Mutations in a minibinder against a MarR-type protein

The target is an HTH marR-type domain-containing protein.

Target sequence: MLFRDATMSKNPDPCESLLLDNQLCFALHSTSLLMTKVYKPLLQAIGLTYPQYLAMMVLWEEDELTVSEISSRLLTDPGSMTPLLKRLEAEGLLSRTRSREDERVVVVKLTDAGRALQEKAKDVPQCILGASGMALEQLRKLQGDLIALRANLQTSI

Starting binder sequence: SDAEELYNLLREEGISEEDILDLLGKKRVPEALAYYRFMRREGFTANDVVDMIWLKGSEFAKQ

Co-folded model of the target and the binder:
């Protein structure tokens, strides 16, 4: 039993709603931390950090994107993405080139090494599925519920 | 200072001075240092944590 449902009509303990919310917040926080820990050795074996892996997945789906387009897909801003992409460029996995049409636009393209790395990464999703101990259908439902929660929270801020 | 401490911690781990100064100039240093120490205790490398600080975007951004 992770929490006890409280009603707004009760008056003995004004903090019950906060306790319930804290339990959910902790579950989300601790699960996110543990997922990252499960990813760590898998990604270390292929030479990527988790943020690098996310950026590479975007480019493996569609190459030659701008920094802004990559940032949008990862729900962050170009200022946050640029240092990450510079580090990937320094590792030889991608190149960053200013657009001929607009020098303020930076286009990101995979190198041969960056494209080849996808093959080494292909088993990461399967290993995560195995580590979860859940059926694929259960994980997809959980993901859908989390996406819906995220959307609702965004409208509330 | 927290900035000197974070700088020294990252230099010890081989993070380039250019990357460190970029991070110190754009991120709220006390929060980034606290996060760095926590994640290091959890077993993440300095490169992991630097990349995670950048991915988190506005969470650590200066104004």

All structures here are computer models, and every effect on binding is an estimate that no experiment has tested.

1. Problem: What does T45D do in the loop between the binder's third and fourth helices? Solution: The variant is superior by the score and replaces the starting design as the incumbent, the best design so far. T45 has no lasting contact with the target, whereas D45 forms a salt bridge with target K40. Binder D48 also pairs with that lysine and binder D19 settles against target R87, while binder G43 loses its backbone hydrogen bond to K40. Surrounding the positive lysine with carboxylates probably outweighs that loss.

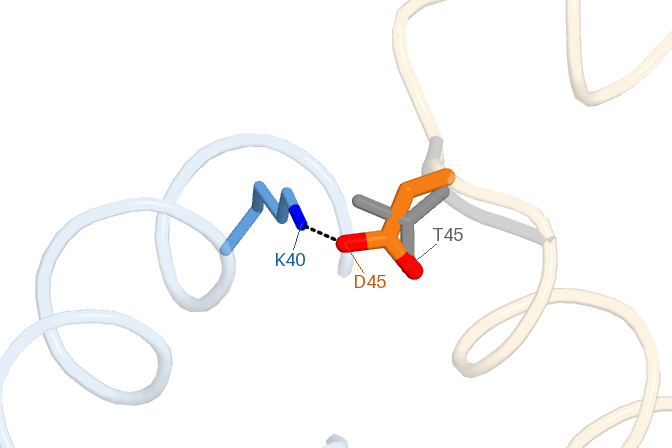
T45D beside target K40, with the old side chain in gray, the new one in orange and target residues in blue. The close-ups each come from a single predicted structure, whose polar contacts are dashed; the description keeps to bonds found in a majority of the models.

2. Problem: How does K27V, in the loop after the binder's second helix, compare with the incumbent? Solution: It is predicted to strengthen binding and is carried forward. K27 only grazes target S80, and V27 makes no persistent target contact. Elsewhere, binder L55 gains a backbone hydrogen bond to target T76. The benefit may be indirect, perhaps from a better-seated binder or from having less positive charge facing a site rich in lysine and arginine.

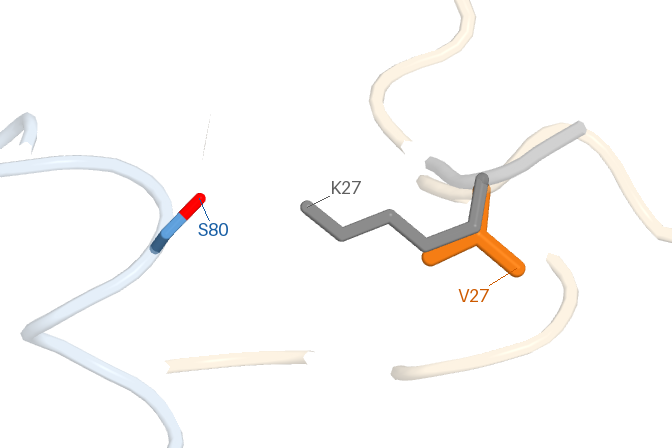
K27V shown with target S80.

3. Problem: What follows from D51Q in the binder's fourth helix? Solution: This variant is far inferior by the score, so D51 stays. Like the aspartate, Q51 hydrogen-bonds to target T49 and Q52 and lies against these and target P51 and L84. The neutral amide, however, cannot keep the salt bridge with target R87. Binder L55 also loses contact with target L54, while binder K26 gains a hydrogen bond to the backbone of target G79. Hydrogen bonding alone seems unable to replace a short, charged side chain here.

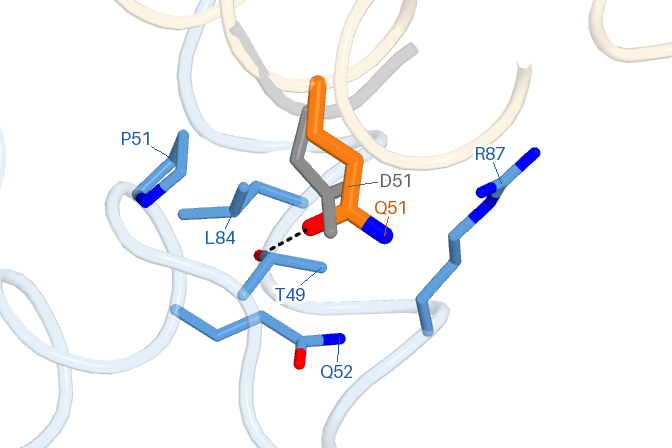
D51Q among target T49, P51, Q52, L84 and R87.

4. Problem: How does the binder respond to L55F, further along the same helix? Solution: The mutation is predicted to weaken binding greatly and is discarded. L55 rests on target P51 and L54, with a backbone hydrogen bond to target T76. F55 keeps all of this and also reaches target L74 and M81. But the binder shifts position, and its D19 loses the salt bridge with target R87. The larger ring apparently gains local contact at the expense of the overall fit.

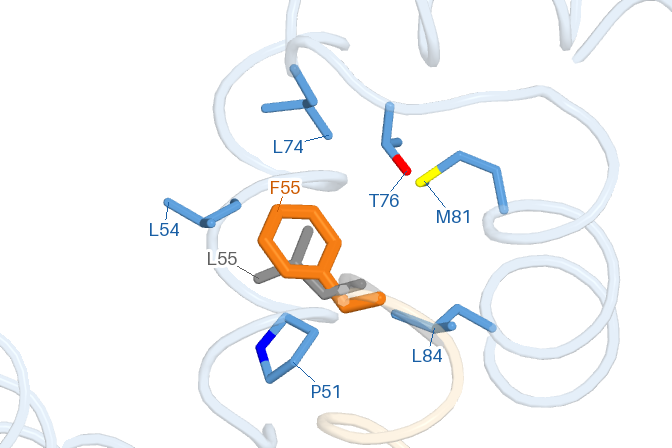
L55F with target P51, L54, L74, T76, M81 and L84.

5. Problem: What is the effect of G43D, in the loop following the binder's third helix? Solution: By the score the variant is inferior, and the incumbent stands. G43 only brushes target K40. D43 hydrogen-bonds to that lysine through its backbone, but the new carboxylate forms no salt bridge, and binder D48 loses its own with K40. Glycine may allow a loop shape that positions the neighboring acids well, so an extra negative charge near a lysine need not help.

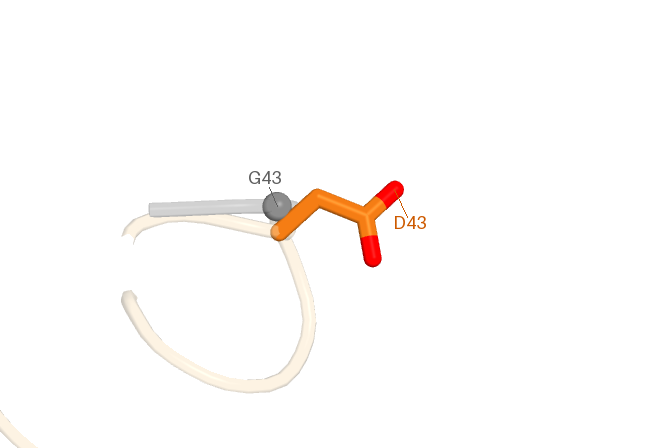
G43D, with no target residue near enough to be drawn.

6. Problem: Does D19E, in the binder's second helix, change the prediction? Solution: Yes, it is predicted to weaken binding, and D19 is retained. Both aspartate and glutamate lie against target R87 and form a salt bridge with it, so the contacts do not explain the difference. One possibility is that the longer, more flexible glutamate pays more to hold the same pairing.

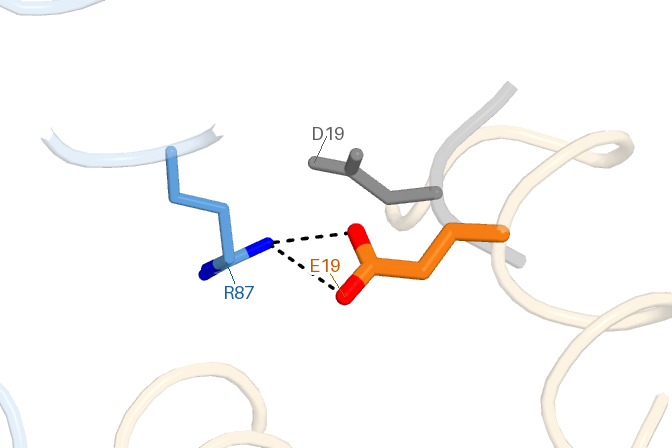
D19E beside target R87.

7. Problem: What happens with F44Y in the binder's loop between helices three and four? Solution: The variant proves far inferior by the score and is dropped. F44 lies against target T36, K37 and K40. Y44 stays on T36 and K37 and makes hydrogen bonds to T36 and to the backbone of target L33 and K37, but it loses contact with K40. The position probably suits a nonpolar group, and accommodating the hydroxyl may cost more than its hydrogen bonds return.

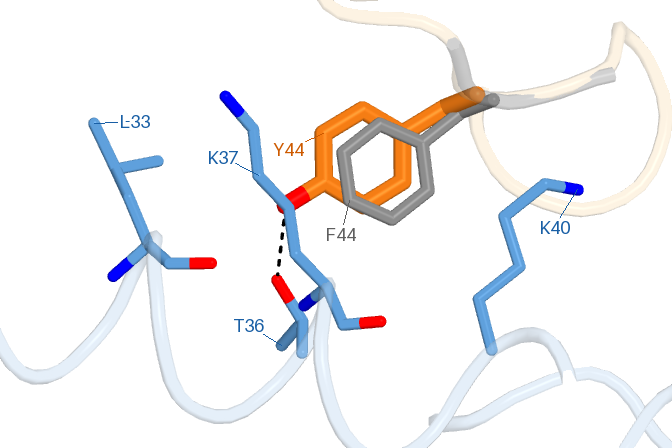
F44Y against target L33, T36, K37 and K40.

8. Problem: How does F44L fare at that same binder position? Solution: It is about level with the incumbent by the score, and F44 is kept. L44 still touches target T36 and K40, though it gives up target K37, and binder M52 loses its contact with T36. An aromatic ring therefore seems dispensable, provided a nonpolar side chain still covers the threonine and K40.

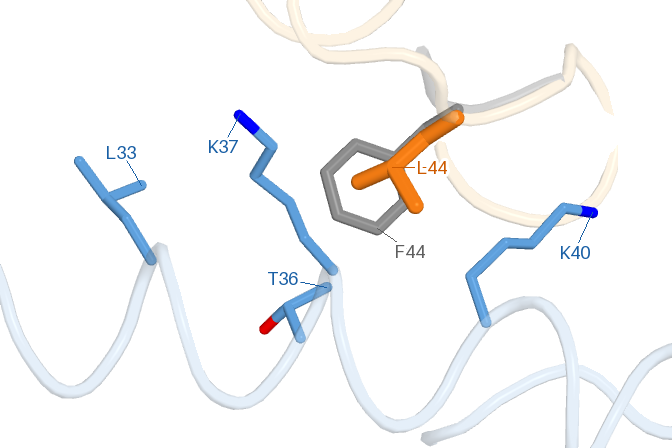
F44L with target L33, T36, K37 and K40.

9. Problem: What does D51L do in the binder's fourth helix? Solution: Binding is predicted to weaken greatly, and the mutation is rejected. D51 hydrogen-bonds to target T49 and Q52 and pairs with target R87. With leucine, the model cannot place the binder reliably, so no new contacts can be described. Leucine is roughly similar to aspartate in shape but offers neither charge nor side-chain hydrogen bonds, which likely leaves those polar target groups without a partner.

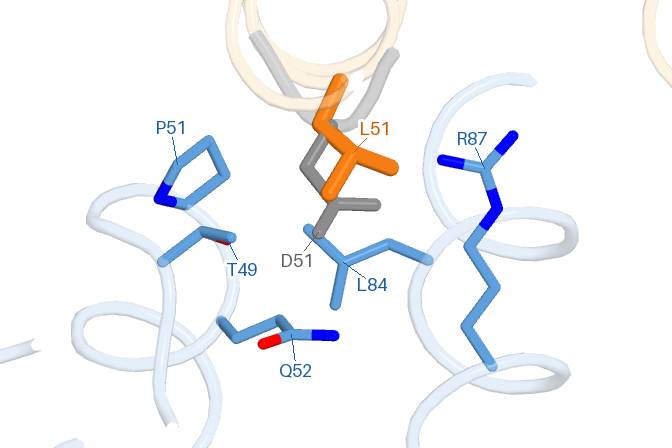
D51L shown with target T49, P51, Q52, L84 and R87.

10. Problem: Where does R40M, in the binder's third helix, leave the design? Solution: The variant is superior by the score and becomes the incumbent, alongside T45D and K27V. Neither R40 nor M40 of the binder touches the target consistently, and the only contact change is that binder M39 leaves target L33. The contacts thus do not account for the gain. Removing a positive charge may ease the approach to a basic surface, or methionine may suit the binder's own fold.

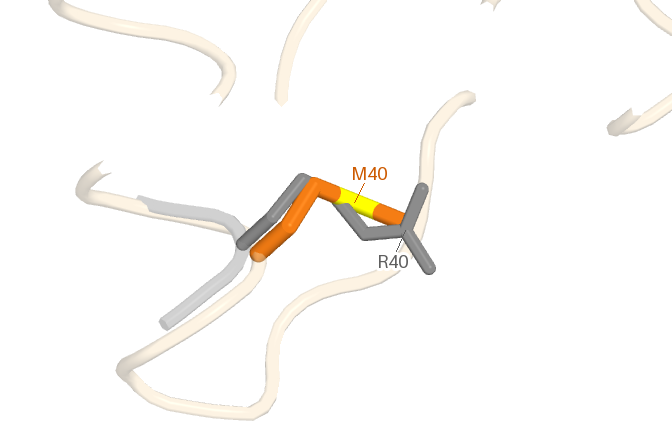
R40M in the binder, with no target residue close enough to appear.

11. Problem: What comes of F44M in the binder's loop after helix three? Solution: Predicted binding is essentially unchanged, so the incumbent keeps F44. Methionine lies against target T36, K37 and K40, just as phenylalanine does. Together with the leucine and tyrosine variants, this suggests a patch that accepts several nonpolar shapes, presumably against the threonine methyl group and the hydrocarbon stems of the lysines, but is poorly suited to tyrosine's hydroxyl.

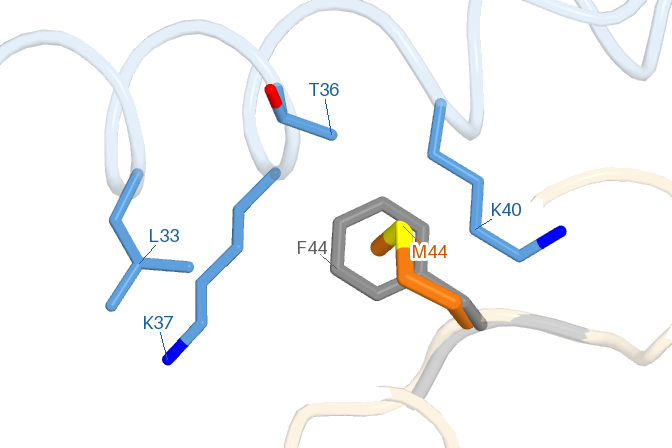
F44M next to target L33, T36, K37 and K40.

12. Problem: How does W54L, in the binder's fourth helix, affect the design? Solution: It is predicted to weaken binding and is not adopted. W54 spreads across target S80, P83 and L84, while the leucine reaches only P83 and L84. Binder L55 also loses contact with target L54. Binder K26 now touches target P83 and binder M39 touches target L33, but these additions evidently do not compensate. The broad indole ring probably covers this stretch of target helix better than a small branched side chain.

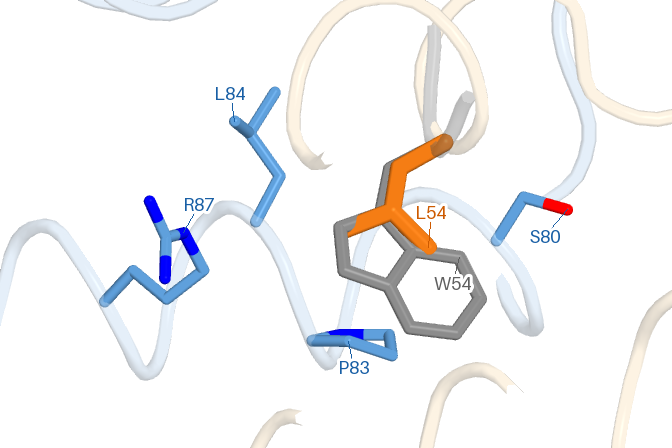
W54L over target S80, P83, L84 and R87.

13. Problem: What is the result of D45Q in the loop before the binder's fourth helix? Solution: The score places this variant far below the incumbent, which keeps D45. The salt bridge with target K40 disappears, and the glutamine merely skims target Q44. Binder G43 regains its backbone hydrogen bond to K40, and binder D48 trades close packing against K40 for contact with target T49. Farther away, binder D19 no longer lies against target R87, and binder D22 loses a salt bridge with target K86. Losing the charge seems to unsettle the interface well beyond the loop.

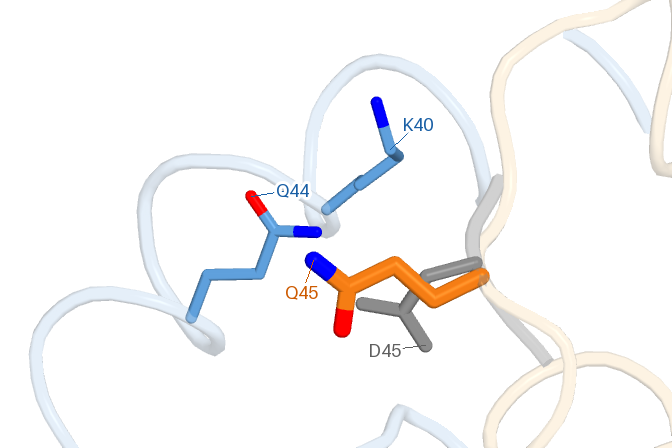
D45Q with target K40 and Q44.

14. Problem: How does the binder do with W54Y in helix four? Solution: A large weakening of binding is predicted, and W54 remains. Tyrosine keeps tryptophan's contacts with target S80 and P83 but misses target L84. Binder D19 and E42 also stop lying against target R87 and K37, respectively, and the salt bridge from binder D22 to target K86 is lost. Aromatic character is evidently not enough. Since leucine retains L84 and suffers less, that hydrophobic contact may be especially important, although the wider losses could also explain the gap.

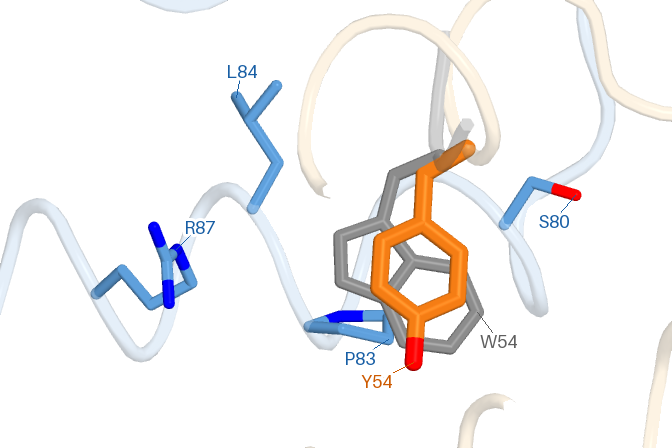
W54Y against target S80, P83, L84 and R87.

15. Problem: What does E18F bring to the binder's second helix? Solution: The variant is inferior by the score and is set aside. E18 forms a salt bridge with target K86, whereas F18 makes only glancing contact with it. Binder D22, a helical turn away, loses its salt bridge with the same lysine. The acids appear to hold K86 together, and a nonpolar ring offers nothing to its charged tip.

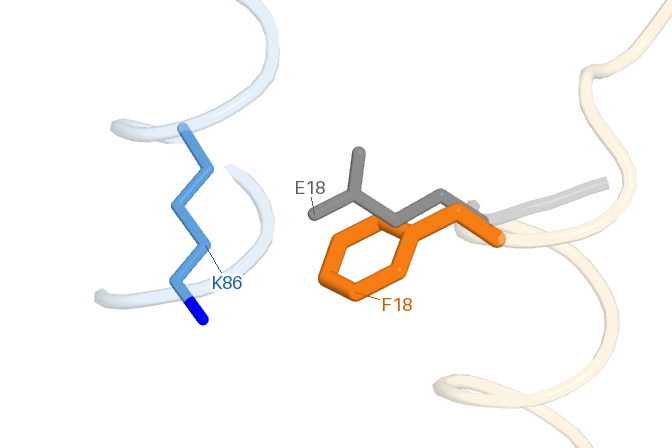
E18F beside target K86.

16. Problem: How does D45S, in the loop leading into the binder's fourth helix, compare? Solution: It is predicted to weaken binding, so D45 is kept. The small, neutral serine scarcely reaches target K40, where aspartate forms a salt bridge. Binder D48 loses both its packing and its salt bridge with K40, though the backbone hydrogen bond from binder G43 returns. As with the original threonine, a hydroxyl seems unable to hold the lysine where D48 can share it.

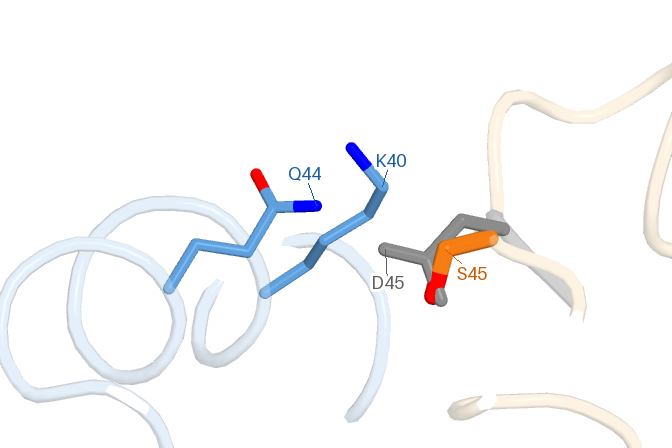
D45S near target K40 and Q44.

17. Problem: What happens when the binder carries D45N instead? Solution: The outcome is inferior by the score, leaving the incumbent in place. N45 has only marginal contact with target K40, and binder D48 again loses its packing and salt bridge there. Asparagine is almost the size and shape of aspartate, making this the clearest evidence that the negative charge is what matters. Threonine, glutamine and serine, all neutral, fit the same reading.

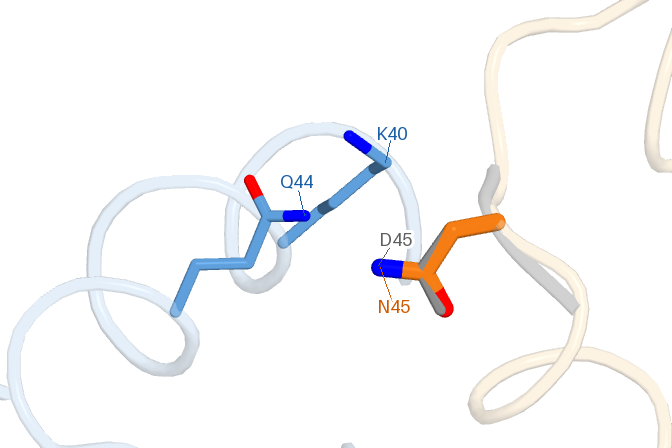
D45N shown with target K40 and Q44.

18. Problem: What is the consequence of D51W in the binder's fourth helix? Solution: The variant is far inferior by the score and is not kept. The model finds no dependable binding arrangement, so the contacts of W51 are unknown. Aspartate fits among target T49, P51, Q52 and L84 while pairing with target R87. Tryptophan is probably too bulky for that space and, like glutamine and leucine, lacks the charge to match the arginine.

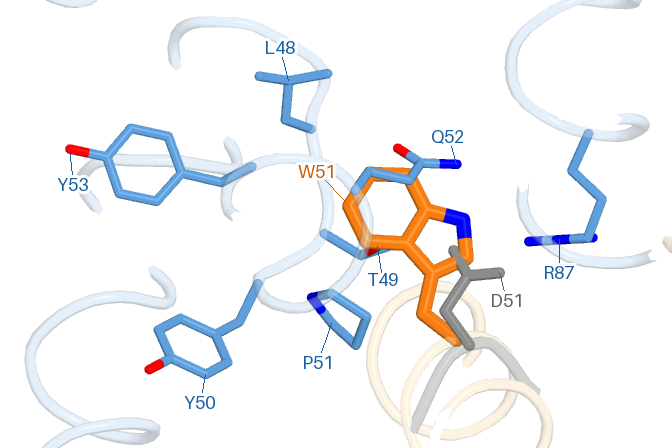
D51W laid onto the incumbent's pose, with target L48, T49, Y50, P51, Q52, Y53 and R87.

19. Problem: What does G57M do in the loop after the binder's fourth helix? Solution: The mutation is predicted to weaken binding, and G57 stays. Glycine sits at the fringe of target T76, D77 and S80, and methionine only grazes S80. Binder D19 and E42 lose their packing against target R87 and K37, respectively, and binder D22 loses its salt bridge with target K86. The added side chain finds no real foothold and may disturb a turn that depends on glycine's flexibility.

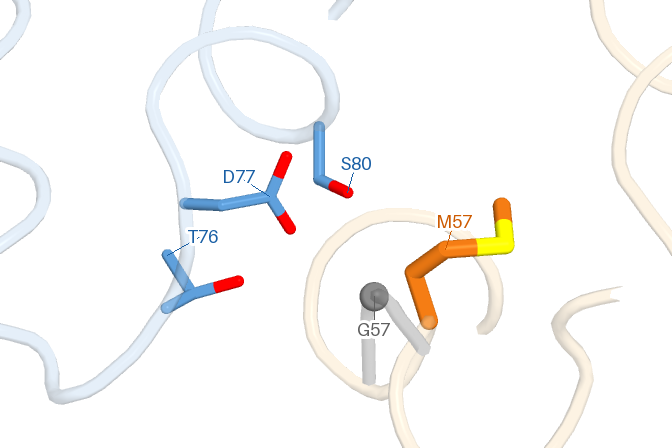
G57M near target T76, D77 and S80.

The best design overall is the variant from problem 10, carrying K27V, R40M and T45D. It is far superior to the starting design by the score, and its interface is predicted with confidence.

Final binder sequence: SDAEELYNLLREEGISEEDILDLLGKVRVPEALAYYRFMMREGFDANDVVDMIWLKGSEFAKQ

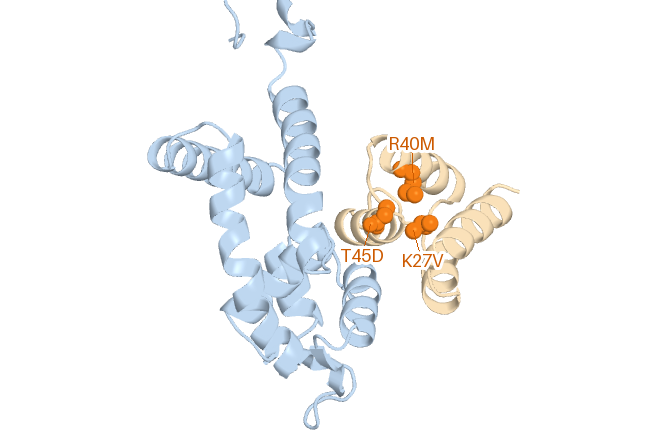
The whole final complex, with the target in pale blue, the binder in pale orange and the side chains that differ from the start as orange spheres.

For this target, the predictions favor a binder that sets acidic side chains against its lysines and arginine, around a closely fitted nonpolar center. Binder D51 is especially demanding: it pairs with target R87 and hydrogen-bonds to target T49 and Q52, and every replacement tried is predicted to weaken binding greatly. Binder D45 holds target K40 with help from D48, and the neutral residues tried there fall short. Binder E18 and D22 meet target K86, and binder D19, where aspartate is preferred to glutamate, meets R87. Binder E42 pairs with target K37, though it is not varied here.

Among the binder's nonpolar positions, the models favor tryptophan at 54 to span target S80, P83 and L84, and leucine at 55 to rest on target P51 and L54. Position 44 accepts phenylalanine, leucine or methionine against target T36 and K40. Away from direct contact, valine at binder position 27 and methionine at 40 are preferred to the original basic residues, for reasons that remain uncertain.

The predictions argue against neutralizing the binder's acids at 18, 45 and 51, putting tyrosine at 44 or 54, shrinking 54 to leucine, enlarging 55 to phenylalanine, or replacing the loop glycines with aspartate at 43 or methionine at 57. In these models, a new local contact is worth little if it comes at the cost of the surrounding salt bridges or nonpolar fit.